A nanobody against a DUF4625 domain-containing protein

We start with a nanobody of 118 residues, modelled against a DUF4625 domain-containing protein from unclassified Flavobacteriales. Numbering runs sequentially along each chain, without an antibody scheme. The structures and every effect on binding come from computation, not experiment.

The target sequence: MNKLLFFLSISIIFNSCEVENNKIINYPSISIINPSQELFNTGQDINIDILISHDEVIDNILYIETCECTNENFNTLELIELKNVFQNEWNYQKTISTINIPTDVMCDYNIEISAEDISGNERSKSIYFHLMSMNEN

The starting nanobody: EVQLVESGGGLVQPGGSLRLSCAASGYDFSTSGSGWYRQAPGKGREFVAAIFVGGITNYADSVKGRFTISRDNSKNTVYLQMNSLRAEDTAVYYCAASRGYFVVFYYWGQGTQVTVSS

The predicted pose of the binder on its target:
Amino acid sequence: MNKLLFFLSISIIFNSCEVENNKIINYPSISIINPSQELFNTGQDINIDILISHDEVIDNILYIETCECTNENFNTLELIELKNVFQNEWNYQKTISTINIPTDVMCDYNIEISAEDISGNERSKSIYFHLMSMNEN
Amino acid sequence: EVQLVESGGGLVQPGGSLRLSCAASGYDFSTSGSGWYRQAPGKGREFVAAIFVGGITNYADSVKGRFTISRDNSKNTVYLQMNSLRAEDTAVYYCAASRGYFVVFYYWGQGTQVTVSS
């Protein structure tokens, strides 16, 4: 099983190599393989598949998953914080089941991931997606 | 200041029809979701219908086939057409709006009374 747990700080950041005075600063790389949709139909499984990699050593990882729903009884929060990781790669895979969410409940998901290396260089990404039953009267 | 002002409520006989309107101001109506909730005396607030960007709709099972949500971006107004009304539809009806791309509703109106009685 290749499940990895991640803790990251919050923001949407584009991956980049910043070049200044012929010096390249290497940052952790965050790849969100899934989800790749912004909208999911209720009853559909939502797959999370995230890869963090770095040529250097990853020190801290933070993963924050929030679900805020039109019925607050279905709100969820998952927080994973890893310190002293000392590896150059982490994978995170998870399936969110929505079968128990009523079709008249709509939800906003937000996933925030950050990774910090041993030199303090940090990369963060956020993804938003929604859950609702798409129906007609 | 965000305002949602409902109108069109009243007294109607079972089997009748009403059309509710909700005039919206103070936010970007055309890029936000809109919805209707209702609350009968002594009960919690119940979802009725929602409409989102692109015309995506969702209805509570209890109103499917009888109620239709729609909106007019040129008038910043969301509507609820209620047909085949029943006594259990009696409630205060609230207009709701989301912030931008969210589906969870943040803004609420003051409500309009709908009474279905013979």

The binder's Phe47, Ala50 and Phe52 gather around target Met106. Its CDR2 residues Thr57, Asn58 and Tyr59 follow the target's C-terminal tail, whose last residue, Asn137, hydrogen-bonds to framework residues Phe67 and Thr68. CDR3, from Tyr101 to Val104, lies across the target's strands, making backbone hydrogen bonds to Asp108 and His130. Every substitution is in the binder, and each variant is made from, and compared with, the best design so far.

We begin with Phe52Asp, replacing a CDR2 ring that rests on target Met106 and Met132. Carrying it, the binder is predicted to be greatly impaired. No reliable placement emerges, so we can only infer the cause: burying a carboxylate between methionines would be costly.

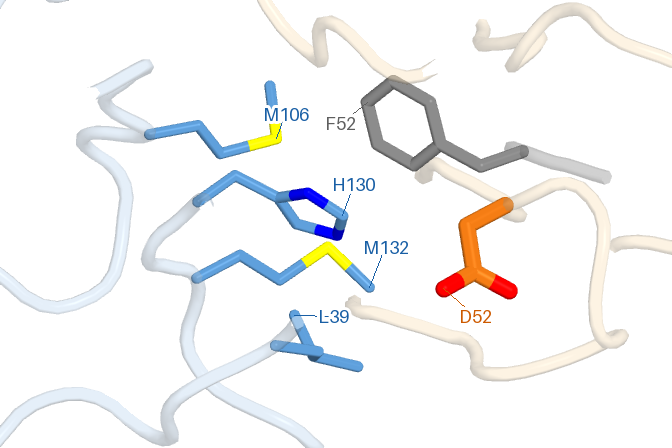
Phe52Asp near target Met106 and Met132, with the old side chain gray, the new one orange and target residues blue. Dashes in these pictures mark polar contacts in a single prediction; the discussion ignores those that don't recur across predictions.

Asn58Glu changes a residue that hydrogen-bonds to the backbone of target Thr103 and Ser133 and touches Met106. For predicted binding, it is strongly detrimental. The complex becomes uncertain. Glutamate is longer and charged, and cannot donate hydrogen bonds as the amide does.

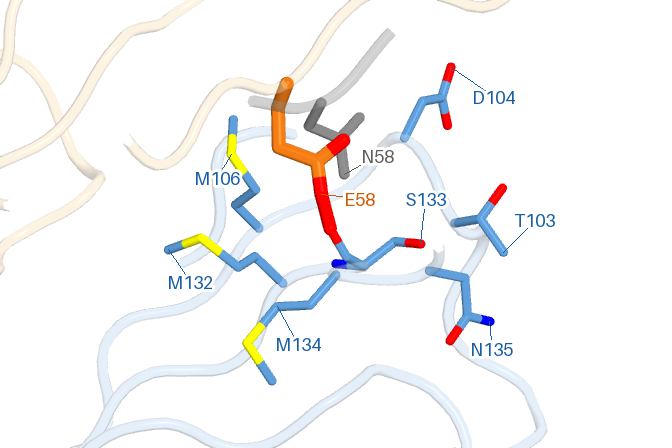
Asn58Glu with target Thr103, Met106 and Ser133.

Phe52Ser again replaces the ring against target Met106 and Met132. The computed strength of binding shrinks sharply. The model cannot settle on a pose, and since serine is neutral, losing nonpolar bulk appears damaging even without an added charge.

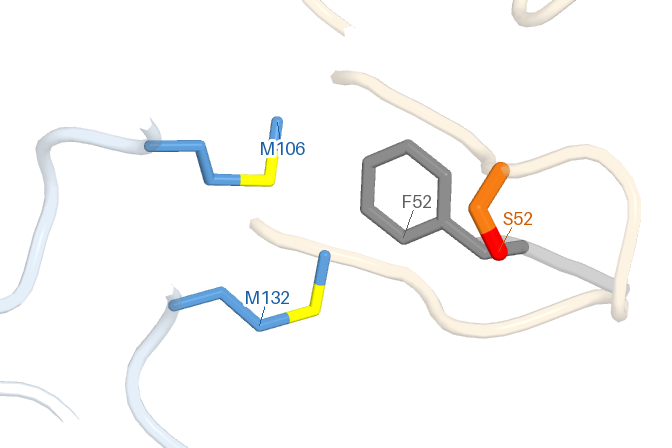
Phe52Ser with target Met106 and Met132.

In CDR3, Tyr101Pro removes a ring lying against target Tyr128 and His130. Predicted affinity improves, and we keep the substitution. The backbone hydrogen bond to His130 survives, while binder Ile56 gains target Met132 and binder Asn58 gains contact with Ser133 and a hydrogen bond to Asn135. Proline may steady the loop and let CDR2 settle.

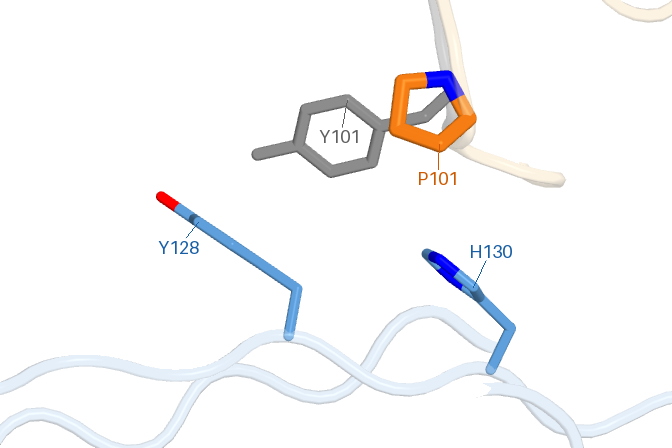
Tyr101Pro with target Tyr128 and His130.

Next door, Phe102Leu replaces a ring that now touches target Asp108, Tyr128 and His130. With it, the binder is greatly improved in modelled binding, and this too goes forward. Leucine keeps Asp108 and Tyr128 but leaves His130. Perhaps a smaller, flexible side chain fits more easily, though contacts alone do not explain so large a gain.

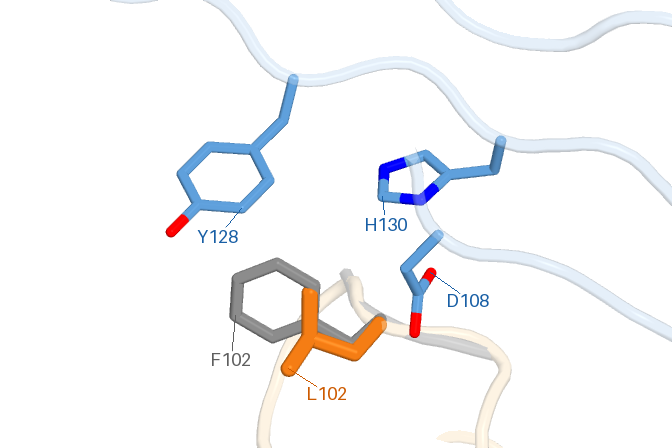
Phe102Leu with target Asp108, Tyr128 and His130.

Tyr59Phe alters a residue that lies along target Glu136 and Asn137, its backbone bonded to Asn135. For binding, this is predicted to be highly detrimental. No trustworthy pose remains. Only a hydroxyl is gone, which may suit the polar tail, but the known contacts give it no specific partner.

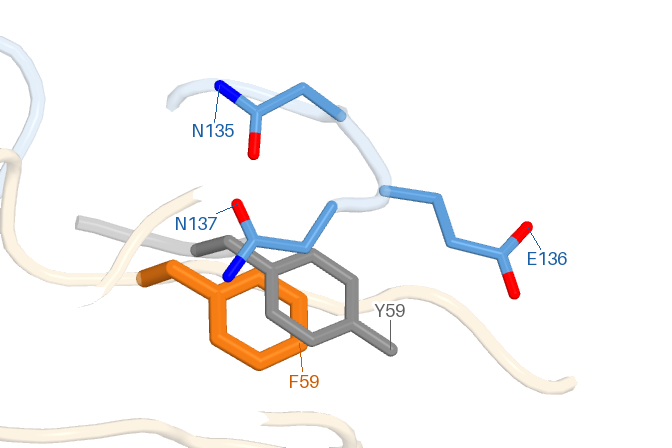
Tyr59Phe with target Asn135, Glu136 and Asn137.

Phe52Tyr adds a hydroxyl to the ring on target Met106 and Met132. Expected binding strength falls steeply. Tyrosine still touches both methionines, but its neighbours rearrange. Despite some new contacts, binder Ala50 loses target Met106, and binder Asn58 loses its contact with Ser133 and its bond to Asn135. The hydroxyl probably crowds a nonpolar site.

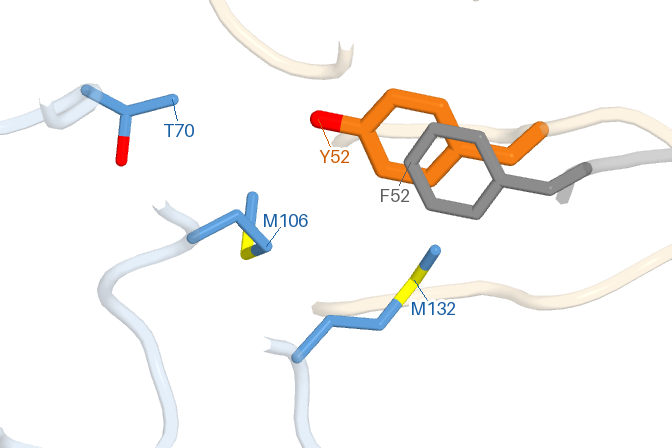
Phe52Tyr with target Thr70, Met106 and Met132.

Asn58His replaces the amide now linking target Thr103, Ser133 and Asn135. Predicted affinity shows a large decline. The binder has no dependable placement. Histidine can donate and accept hydrogen bonds, but its ring presumably cannot match asparagine's geometry.

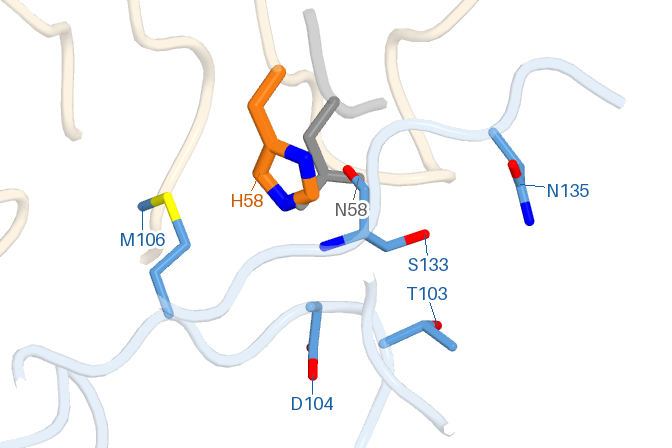
Asn58His with target Thr103, Ser133 and Asn135.

Thr57Ser trims a residue that bonds to the backbone of target Asn135 through both main chain and side chain. The resulting binder is much impaired in computed binding. Serine only grazes the tail, and binder Asn58 also loses its bond to Asn135. Threonine's branch may hold the backbone and hydroxyl in position.

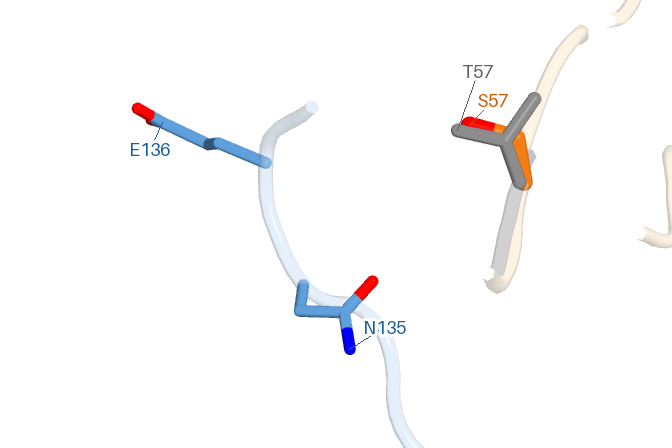
Thr57Ser with target Asn135 and Glu136.

Pro101Arg replaces the proline, which by now only brushes target His130. The prediction is that this benefits binding, and arginine is carried forward. It forms a salt bridge with target Glu38 and a backbone hydrogen bond to His130, while binder Ile56 gains target Leu39. Its length and positive charge likely suit this acidic neighbour.

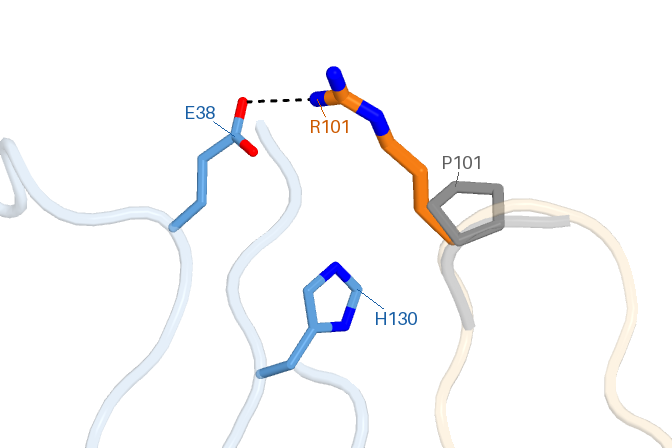
Pro101Arg with target Glu38 and His130.

Arg101Tyr puts the original residue in place of the arginine that engages target Glu38 and His130. Modelled binding strength shrinks, so arginine stays. Tyrosine has no salt bridge and scarcely meets His130. Binder Leu102 also loses target Tyr128, and binder Phe105 loses Met106, suggesting that the ring seats the loop less well.

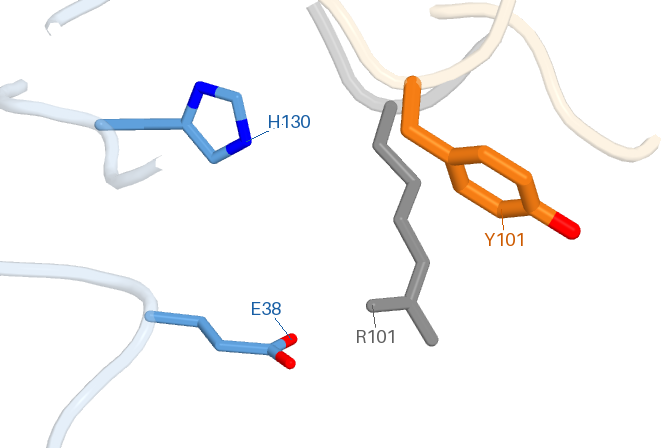
Arg101Tyr with target Glu38 and His130.

Val103Thr changes a binder residue nestled against target Met106, Cys107 and His130, with a backbone bond to Asp108. Expected affinity drops far below that of the best design so far. The pose becomes unreliable. Threonine is nearly valine's shape, so the likely problem is a hydroxyl in a largely nonpolar spot.

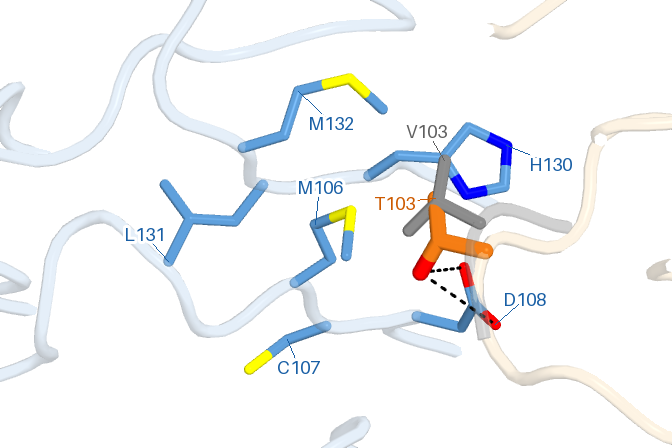
Val103Thr with target Met106, Cys107, Asp108 and His130.

Val104Ile enlarges a residue touching target Cys69, Thr70 and Asp108, again with a backbone bond to Asp108. Carrying it, the binder is impaired in predicted binding. Isoleucine keeps all of these and reaches Glu68 as well. The contacts do not explain the loss, although the extra carbon may crowd the site.

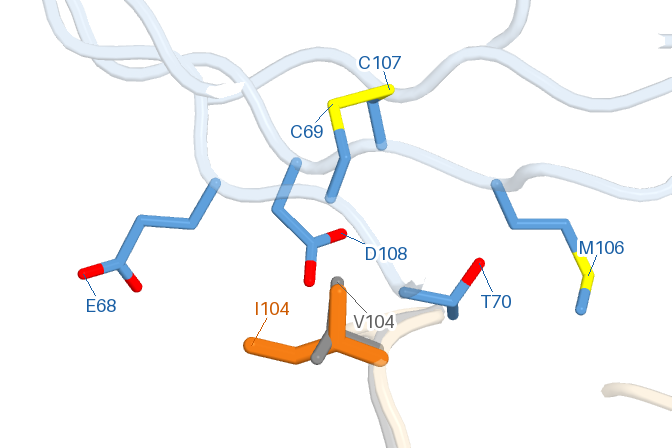
Val104Ile with target Glu68, Cys69, Thr70 and Asp108.

Phe52Leu puts an aliphatic side chain where the ring meets target Met106 and Met132. For computed binding it is detrimental, though less so than the earlier substitutions here. Leucine touches Leu39 and Met132 but leaves Met106, as do binder Ala50 and Phe105. Nonpolar character seems to help, but covering both methionines apparently takes the ring.

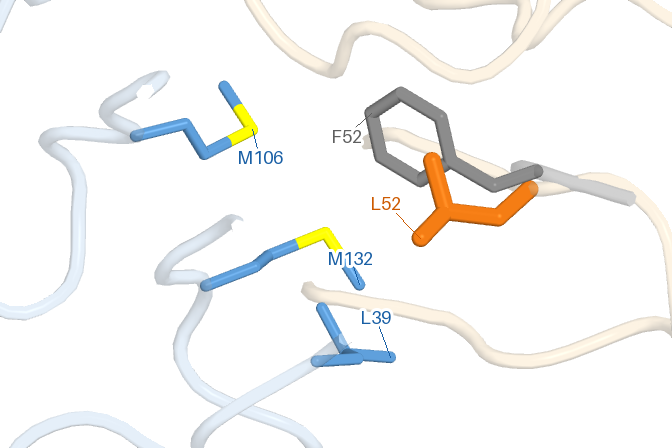
Phe52Leu with target Leu39, Met106 and Met132.

Thr57Tyr replaces the threonine bonded to the backbone of target Asn135. The predicted strength of binding shrinks greatly. The main-chain bond persists, but the side-chain bond goes. Binder Val103 gains target Met132, while Val104 loses its packing against Asp108. Together with the serine result, this suggests a need for a short, branched side chain bearing a hydroxyl.

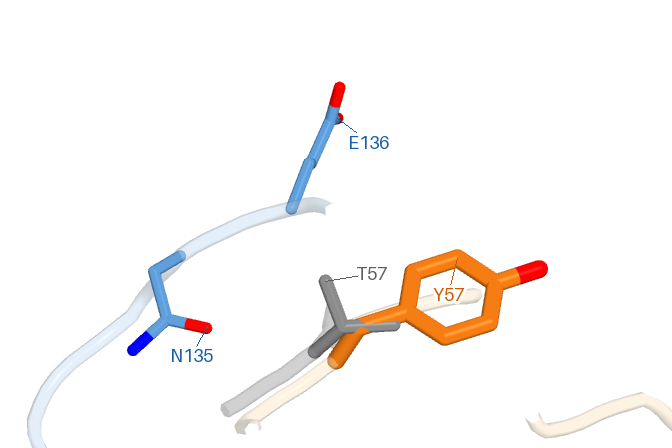
Thr57Tyr with target Asn135 and Glu136.

Tyr59Gln replaces the ring along target Glu136 and Asn137, at the position whose backbone bonds to Asn135. Modelled affinity declines sharply. Glutamine hardly reaches Asn135, and the tail loses its hydrogen bonds to binder Asn58, Phe67 and Thr68. Neither a polar chain nor a bare ring serves here, so the tail probably needs the whole tyrosine.

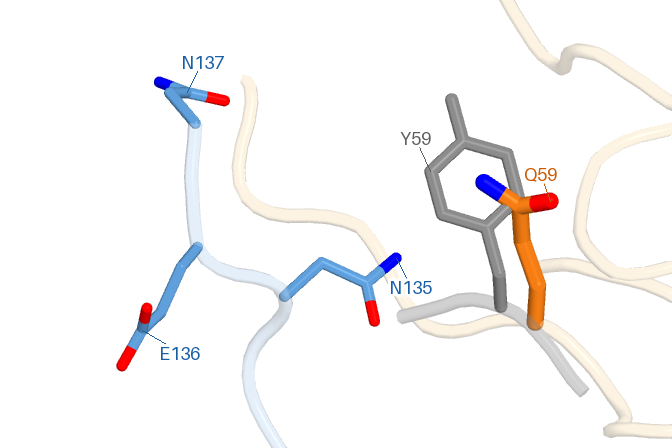
Tyr59Gln with target Asn135, Glu136 and Asn137.

Asn58Tyr exchanges the amide that contacts target Thr103, Ser133 and Asn135 for a large ring. With this substitution, the binder is expected to be severely impaired. Again the model finds no convincing arrangement. Every replacement tried here is larger than asparagine, which suggests a tight space with precise hydrogen-bonding demands.

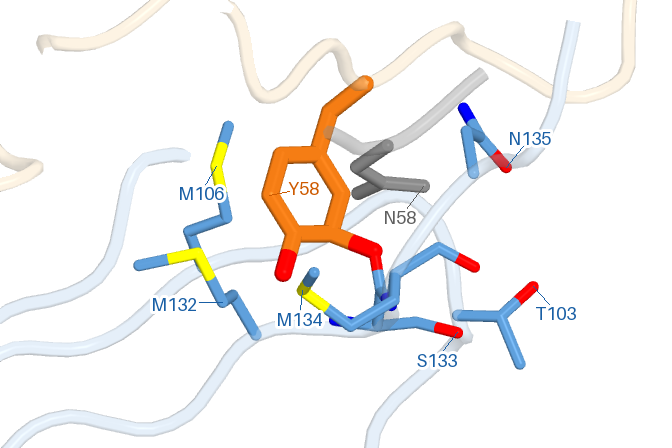
Asn58Tyr with target Thr103, Ser133 and Asn135.

Val104Leu changes the valine against target Cys69, Thr70 and Asp108. For predicted binding, it is very detrimental. Leucine keeps the backbone bond and adds Glu68, but no longer nestles against Asp108. As isoleucine costs less, we can infer that both small size and branching near the backbone matter.

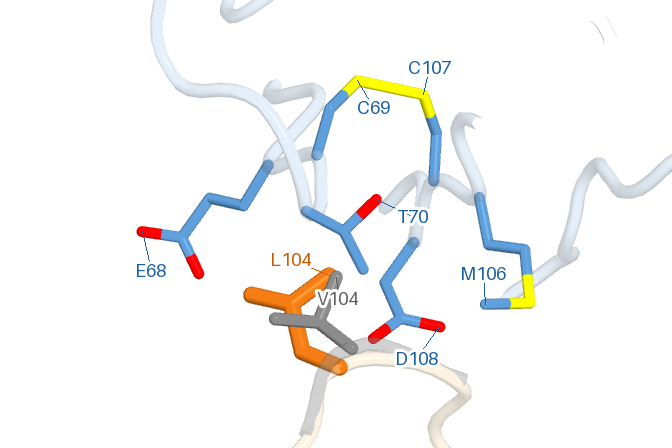
Val104Leu with target Glu68, Cys69, Thr70 and Asp108.

The best design overall is Tyr101Arg/Phe102Leu. Its interface is modelled with confidence, and its predicted binding is far better than that of the starting nanobody.

Its sequence: EVQLVESGGGLVQPGGSLRLSCAASGYDFSTSGSGWYRQAPGKGREFVAAIFVGGITNYADSVKGRFTISRDNSKNTVYLQMNSLRAEDTAVYYCAASRGRLVVFYYWGQGTQVTVSS

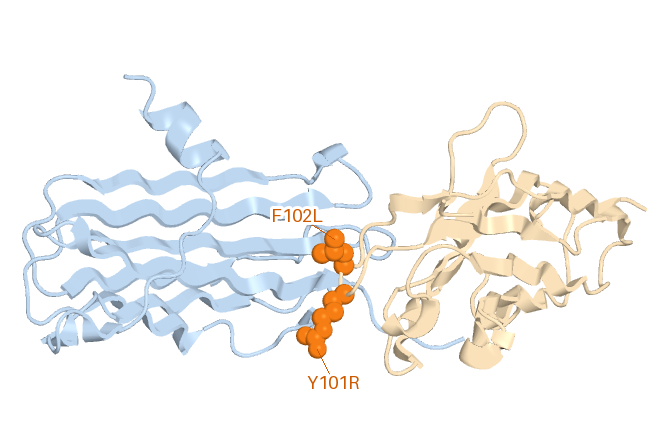
The final complex, with the target pale blue, the binder pale orange and the side chains of Tyr101Arg/Phe102Leu as orange spheres.

So what does this target want? The predictions favor a close nonpolar fit around its Met106 and Met132, centred on binder Phe52, with Val103 also against Met106. For the target's tail, they favor binder Thr57, Asn58 and Tyr59: a branched hydroxyl, a compact amide and a hydroxyl-bearing ring. In CDR3, they favor a long cation at 101 to meet target Glu38, leucine at 102 against Asp108 and Tyr128, and valine at 104, with backbone hydrogen bonds to Asp108 and His130 retained.

They argue against polar groups at binder positions 52 and 103, larger side chains at 58 and 104, and the original aromatic rings at 101 and 102. Along the tail, even removing a methyl or a hydroxyl from the binder carries a large predicted cost.